Covering a protein surface means displacing its water, which is welcome over hydrophobic side chains but costly over polar groups left without partners. The site on this target, a DUF3168 domain-containing protein from Pseudomonadota, presents both, in strands and loops that mix nonpolar and charged residues. All structures and binding effects described here are predicted by computer, not measured in a laboratory.

Target sequence: MSYAAAAALQMAVFRRLSTAPALAGVAVHDALPPSPPGLFVLIGPEEVRDASDQSGEGADHRLVISVISDAEGFLAAKTVSVAISDLLAGPMPTLSRGRLVRLSFDRAVARRIGEGAVRRIDLTFRARIEL

The binder is a nanobody, with this starting sequence: QVQLVESGGGLVQAGGSLRLSCAASGFTLSTSYMAWYRQAPGKEREWVAAISWSGGSKRYADSVKGRFTISRDNAKNTVYLQMNSLKPEDTAVYYCNVFTLGYNPLDDEYWGQGTQVTVSA

Computed backbone of the complex, before any changes:
């Protein structure tokens, strides 16, 4: 079963980001709230692919974390994005199910939306989880 | 079904005022950012003003700064454009444009059908 750890990964990432001093005062959500603040982090749904191999059962997870800002310029969103990247580059969390073997940054895409009224940075991370 | 309906256009003399409304249905504006665009005959559509979902960011084209004010009333699911000191150059069809926040980095985009504003000399 390759999907078995998806909830565990999302909860571990949510906990790491929502409790970090580096993101103090920045709202972290795993679902879009009804009235979001002007700067917030949205943990997106993940894609999971079965990646079992000769060493055992496992899955590759792809998780998108978005930083969304209505501030003028990218500095606020970039500052938060750097903090997220640093936090997820640190020691791997213990999952409630499965063992996180690898968690690495994949890419970032920055967008200006609404003639510069919105800055959005989407950070993609890849994880290998063995069961 | 998502719909945007503009209203409040009309004929006004130069120096006058109009207030445009963009009423949304089928989604909640509190998770959306909104813009006004306009298109004069024979010209390309141009951006006029924008407002973020929180209302914390309002931006204006240089040609309307100081004369136009964008605002939102999330309880009424409506965005407004107050247009003061109107000039004949402001004559155009005005369009409401919405992008919804979401997980997809290319958020859903919606356009209204437009409302005509005519400013006579």
């Amino acid at each position: 079963m390759s999907y078995a750890a998806a909830a565990a990964l999302q909860m571990a990432v949510f906990r790491r980001l929502s409790t970090a001093p580096a993101l103090a005062g920045v709202a972290v959500h795993d679902a879009l709230p009804p009235s979001p603040p002007g700067l917030f982090v949205l943990i997106g749904p993940e894609e999971v692919r079965d990646a079992s191999d000769q060493s055992g059962e496992g899955a590759d997870h792809r998780l998108v974390i978005s930083v969304i800002s209505d501030a003028e310029g990218f500095l606020a969103a970039k500052t938060v994005s750097v903090a997220i990247s640093d936090l997820l580059a640190g020691p791997m969390p213990t999952l409630s199910r499965g063992r996180l073997v690898r968690l690495s940054f994949d890419r970032a895409v920055a967008r200006r939306i609404g003639e510069g009224a919105v800055r959005r940075i989407d950070l993609t991370f890849r994880a290998r989880i063995e069961l | 079904q998502v719909q945007l309906v503009e209203s409040g256009g009309g004929l006004v003399q130069a120096g006058g005022s109009l207030r445009l409304s963009c009423a949304a249905s089928g989604f909640t504006l509190s998770t959306s950012y909104m813009a006004w665009y306009r298109q004069a005959p024979g010209k390309e559509r141009e951006w006029v003003a924008a407002i973020s979902w929180s209302g914390g960011s309002k931006r204006y084209a240089d040609s309307v700064k100081g004369r136009f004010t964008i605002s939102r009333d999330n309880a009424k699911n409506t965005v407004y454009l107050q247009m003061n000191s109107l000039k004949p150059e402001d004559t155009a069809v005005y369009y409401c444009n919405v992008f919804t926040l979401g997980y997809n980095p290319l958020d859903d985009e919606y356009w209204g059908q437009g409302t005509q504003v005519t400013v006579s000399a």

Residues are numbered sequentially along each chain, not by an antibody scheme. Every edit is to the binder, and each mutant is built from the running best, initially the starting design.

Can I order Ser30 to Phe with Asp107 to Ser without worrying about losing predicted binding?

Result: Yes, predicted binding holds about steady. Phe30 in CDR1 rests against target Pro34, while Ser107 in CDR3 finds no lasting partner. The starting design, which has no reliable placement on the target for comparison, remains the running best.

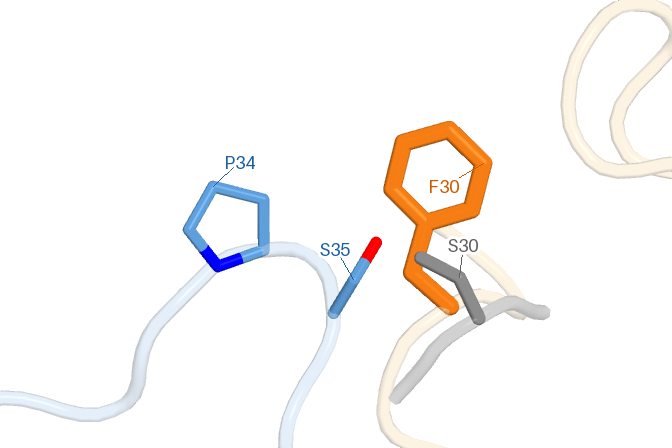
Ser30 to Phe, with the old side chain in gray, the new one in orange, and target Pro34 and Ser35 in blue. Throughout, dashed lines are the polar contacts of just the one model drawn; a bond that most other predictions lack is treated as absent in the text.

How does Leu101 to Phe alter the way the binder recognizes the target?

Result: Predicted recognition worsens. This CDR3 side chain becomes larger and aromatic, but neither version docks convincingly, so contacts cannot explain the loss.

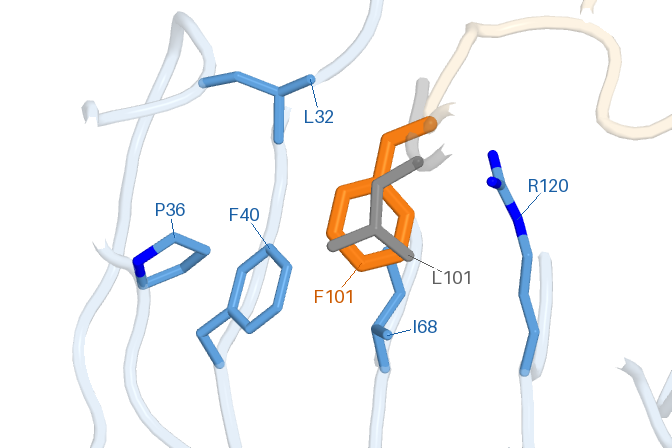
Leu101 to Phe, with target Leu32, Phe40 and Ile68.

What's the binding verdict on Asn104 to Pro with Leu106 to Ile?

Result: Indifferent, with no real change predicted. Proline restricts the CDR3 backbone and isoleucine moves a side-chain branch, but the binder's position stays uncertain. Neither edit is kept.

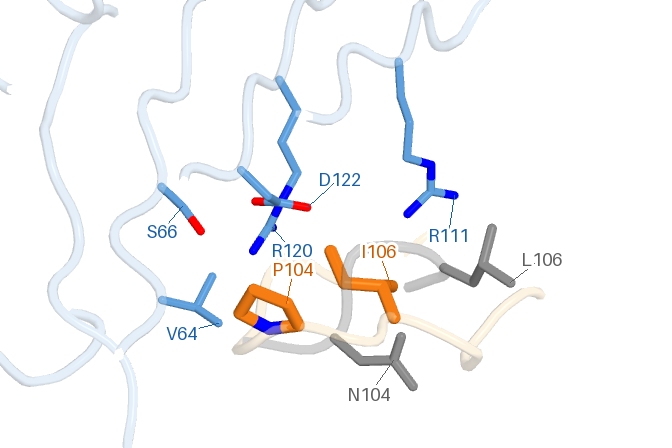
Asn104 to Pro and Leu106 to Ile, with target Arg111, Arg120 and Asp122.

Is Thr31 to Trp with Asp107 to His favorable or unfavorable for binding?

Result: Unfavorable, by prediction. CDR1 gains a bulky ring and CDR3 loses a negative charge. With no dependable structure before or after, the cause is unresolved.

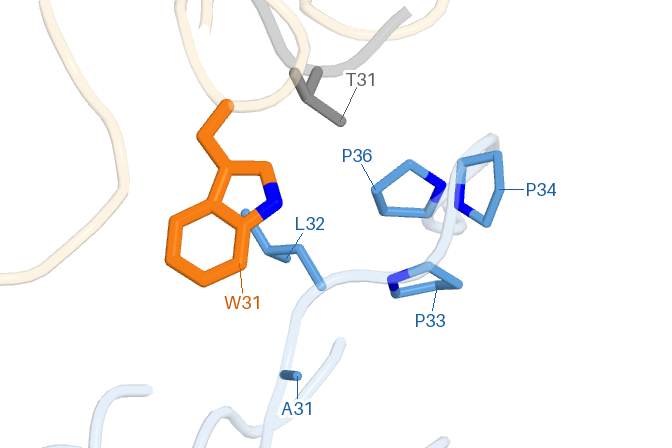
Thr31 to Trp, with target Leu32, Pro34 and Pro36.

What is the expected effect of Gly102 to Asp with Tyr103 to Leu?

Result: The pair is expected to diminish binding. CDR3 gives up a flexible glycine and an aromatic ring, but the modelled complexes are too uncertain to show which matters.

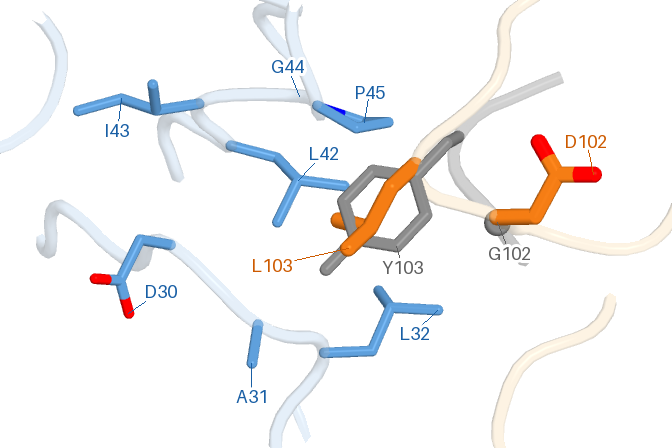
Gly102 to Asp and Tyr103 to Leu, with target Ala31, Leu42 and Gly44.

Is the mutant with Trp53 to Val and Pro105 to Lys better, worse, or the same as the running best?

Result: Worse, in the prediction. A CDR2 side chain shrinks and CDR3 gains a charge, again with no trustworthy contacts to interpret. The starting design stays.

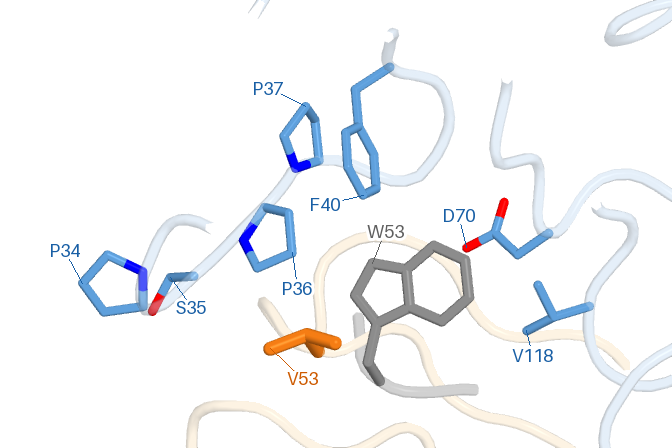
Trp53 to Val, with target Pro36, Phe40 and Val118.

Can I order Trp53 to Tyr with Ser57 to Asn without risking predicted binding?

Result: Yes, binding is predicted to improve, and this mutant becomes the running best. The previously unsettled binder now has a defined position. In CDR2, Tyr53 lies against target Pro36, Gly38, Phe40, Ile68, Asp70 and Val118 and hydrogen-bonds to the Gly38 backbone. Binder Asn57 hydrogen-bonds to the target backbone at Asp70, Gly116 and Ala117.

Tyrosine plausibly suits a nonpolar patch edged by exposed backbone, and asparagine's amide can both donate and accept hydrogen bonds. The edits arrive together, so neither earns sole credit.

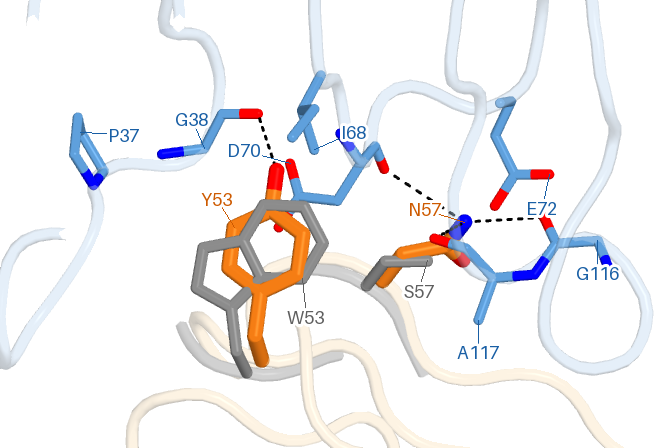
Trp53 to Tyr and Ser57 to Asn, with target Gly38, Ile68, Asp70 and Ala117.

How do Tyr53 to Lys and Gly102 to Ala together alter recognition?

Result: Predicted recognition worsens greatly. Before the edits, Tyr53 covers its nonpolar patch and Gly102 makes a backbone hydrogen bond to target Arg120; afterward, the binder cannot be placed reliably. Burying lysine's charge may be costly, though alanine could also contribute.

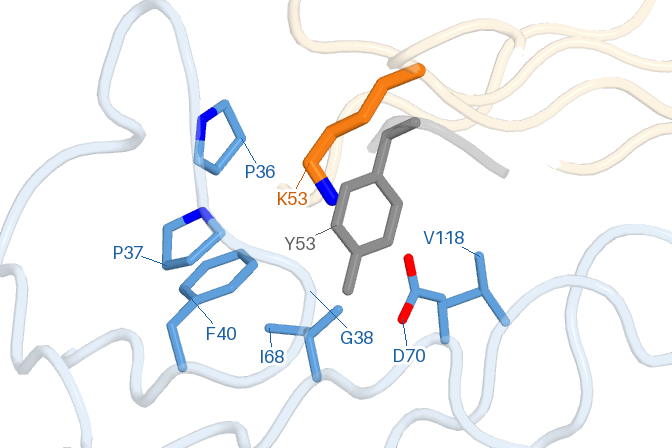
Tyr53 to Lys, with target Gly38, Phe40 and Ile68.

What's the binding verdict on Tyr33 to Ile?

Result: Favorable, with stronger binding predicted. In CDR1, Tyr33 touches target Gly114 and hydrogen-bonds to its backbone. Ile33 instead meets target Ile113 and Val118, while binder Tyr53 gains a hydrogen bond to the backbone of target Pro37. A compact hydrophobic contact appears worth more here than the bond it replaces. Ile33 is carried forward.

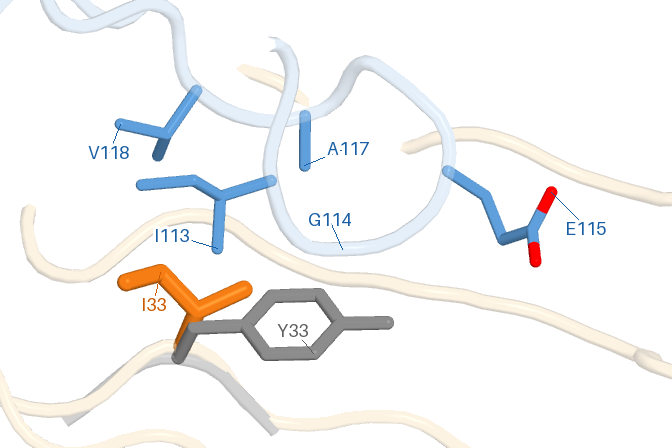
Tyr33 to Ile, with target Ile113, Gly114 and Val118.

Is Ile33 to Lys with Tyr53 to Trp favorable or unfavorable?

Result: Strongly unfavorable, by prediction. The defined contacts of Ile33 and Tyr53 give way to an uncertain complex. Lysine would bring charge beside target Ile113 and Val118, while tryptophan is bulkier than tyrosine and lacks its hydroxyl. Either or both could be responsible.

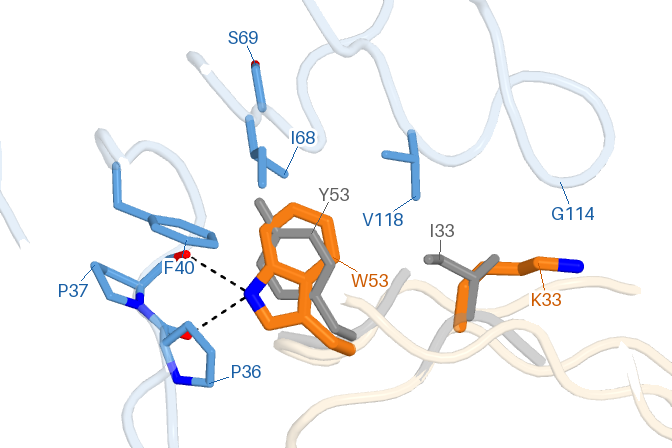
Ile33 to Lys and Tyr53 to Trp, with target Pro36, Phe40, Gly114 and Val118.

In brief, what effect is expected from Leu101 to Ile?

Result: Essentially no effect on binding is expected. Leu101 sits against target Leu32 and Ile68, whereas Ile101 only brushes these, Phe40 and Val118. The patch seems to tolerate either isomer, and Leu101 stays.

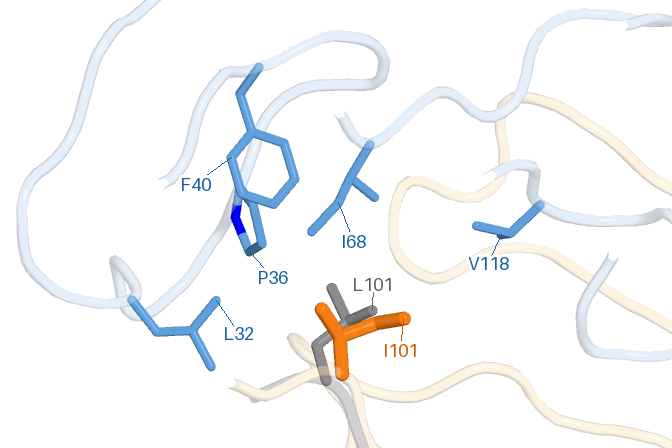
Leu101 to Ile, with target Leu32, Phe40, Ile68 and Val118.

Is the mutant with Ser30 to Thr and Gly56 to Leu better, worse, or the same as the running best?

Result: Worse, as computed. Thr30 preserves serine's hydrogen bond to the backbone of target Pro34, and position 56 in CDR2 grazes target Asp70 either way. These similar contacts do not account for the decline.

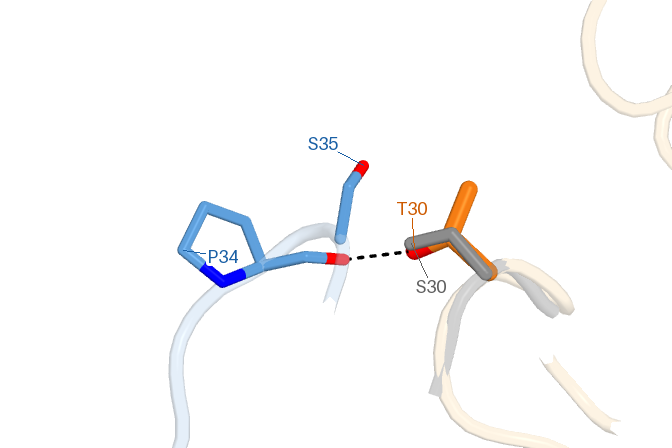
Ser30 to Thr, with target Pro34 and Ser35.

Can I order Tyr53 to Phe with Asn104 to Asp without losing predicted binding?

Result: No, predicted binding drops. Phe53 keeps the ring's contacts but, lacking a hydroxyl, loses the hydrogen bonds to target Pro37 and Gly38. In CDR3, Asn104's backbone hydrogen bond to target Arg120 fades to a glancing contact with Asp104, despite the opposite charges. Either loss could explain the drop.

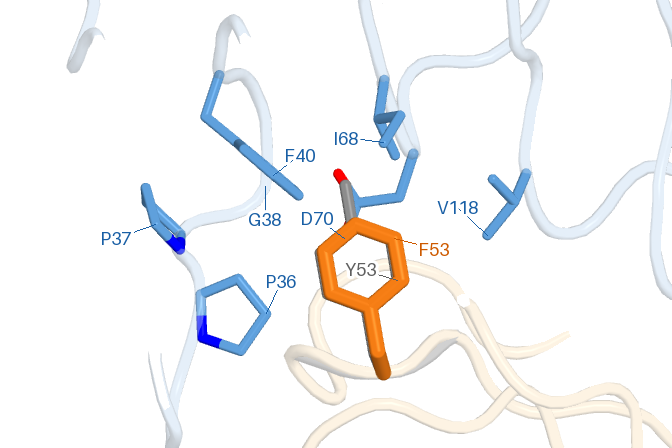
Tyr53 to Phe, with target Pro37, Gly38 and Phe40.

How do Phe99 to Leu and Gly102 to Thr together alter recognition?

Result: Predicted recognition improves, and both CDR3 edits join the running best. Leu99 only skims target Ile113 and Gly114, where Phe99 presses on Ile113. Thr102 retains the backbone hydrogen bond to target Arg120.

Elsewhere, binder Ile33 gains contact with target Gly114, and binder Tyr37 with target Glu115. Binder Tyr53 loses its bond to target Pro37, and binder Arg59 its contact with target Ala117. The interface may be settling differently, but neither edit can be singled out.

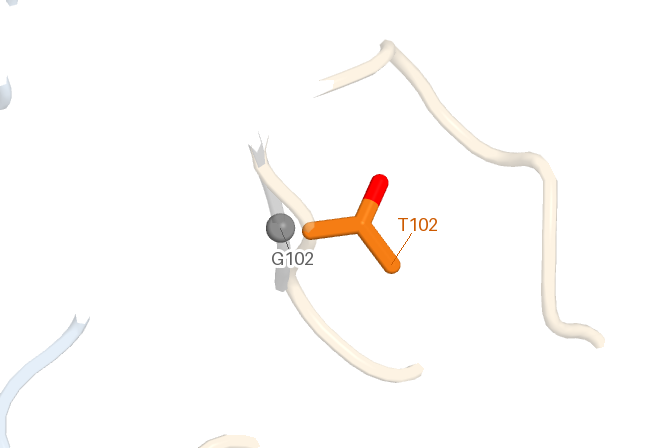
Gly102 to Thr, with no target residue near enough to draw.

What's the binding verdict on Ile33 to Tyr in this new setting?

Result: Unfavorable, with far weaker binding predicted. Tyr33 touches target Gly114 but gives up Ile113 and Val118, and a new contact between binder Tyr103 and target Pro45 does not compensate. This single reversal supports the inference that isoleucine fits those hydrophobic side chains better.

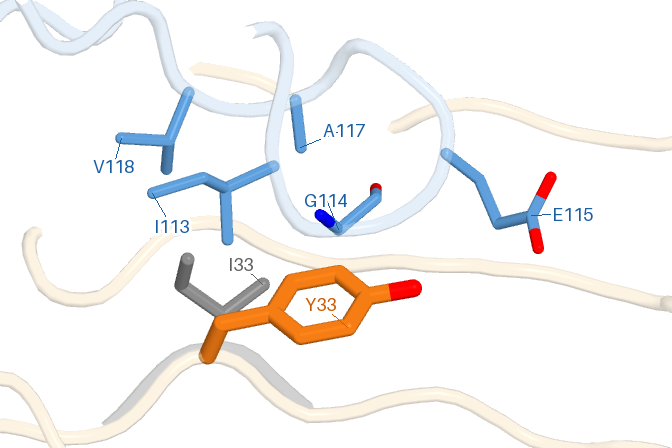
Ile33 to Tyr, with target Ile113, Gly114 and Val118.

Is Ser30 to Arg with Ser54 to Asp favorable or unfavorable?

Result: Unfavorable, by prediction. Arg30 touches target Pro34 but loses serine's hydrogen bond. In CDR2, Ser54 hydrogen-bonds to target Asp70, whereas Asp54 bonds to the target's Gly38 backbone and puts a like charge near Asp70. Binder Tyr53 regains its bond to target Pro37 and leans on it, and binder Tyr103 reaches target Pro45. Repulsion or the lost serine bonds may outweigh these gains.

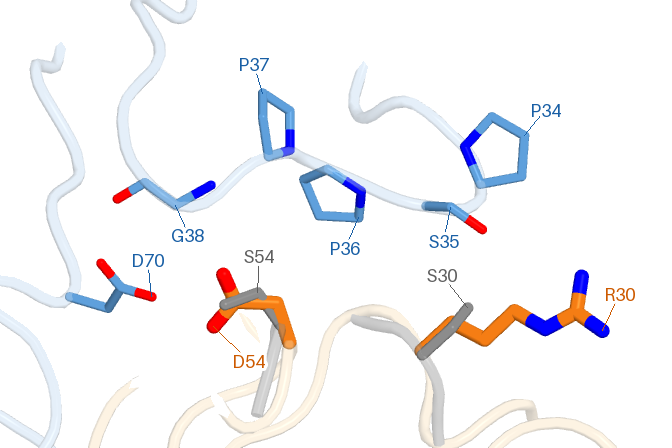
Ser30 to Arg and Ser54 to Asp, with target Pro34, Gly38 and Asp70.

The overall best carries Tyr33 to Ile, Trp53 to Tyr, Ser57 to Asn, Phe99 to Leu and Gly102 to Thr. It is predicted to be far better than the start, with moderate confidence in its interface.

Final sequence: QVQLVESGGGLVQAGGSLRLSCAASGFTLSTSIMAWYRQAPGKEREWVAAISYSGGNKRYADSVKGRFTISRDNAKNTVYLQMNSLKPEDTAVYYCNVLTLTYNPLDDEYWGQGTQVTVSA

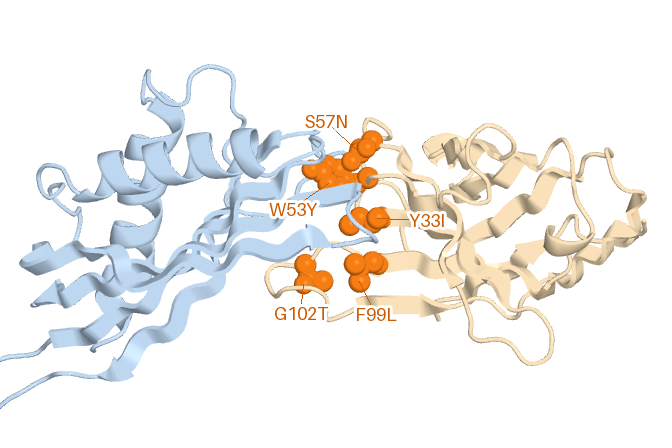
The final complex, with the target pale blue, the binder pale orange and the changed side chains as orange spheres.

For this target, the predictions favor hydrophobic contact bordered by hydrogen bonds. The clearest preference is for isoleucine at binder position 33, against target Ile113 and Val118. Paired edits support Tyr53, whose ring meets target Phe40 and Ile68 while its hydroxyl reaches the backbone, along with an amide at 57 and the combination of Leu99 and Thr102. Position 101 accepts leucine or isoleucine near target Leu32.

In the model, small hydroxyl side chains at binder positions 52 and 54 pair with target Asp70, and the backbone at 102 and 103 engages target Arg120. Binder Tyr103 covers target Ala31 and Leu42, binder Ser30 and Thr31 meet target Pro34, and binder Tyr37, Trp47 and Arg59 gather around target Glu115.

The predictions argue directly against tyrosine at 33 and, in the starting design, phenylalanine at 101. Less certainly, because these edits come in pairs, they discourage lysine at 33, replacing Tyr53, and a negative charge beside target Asp70.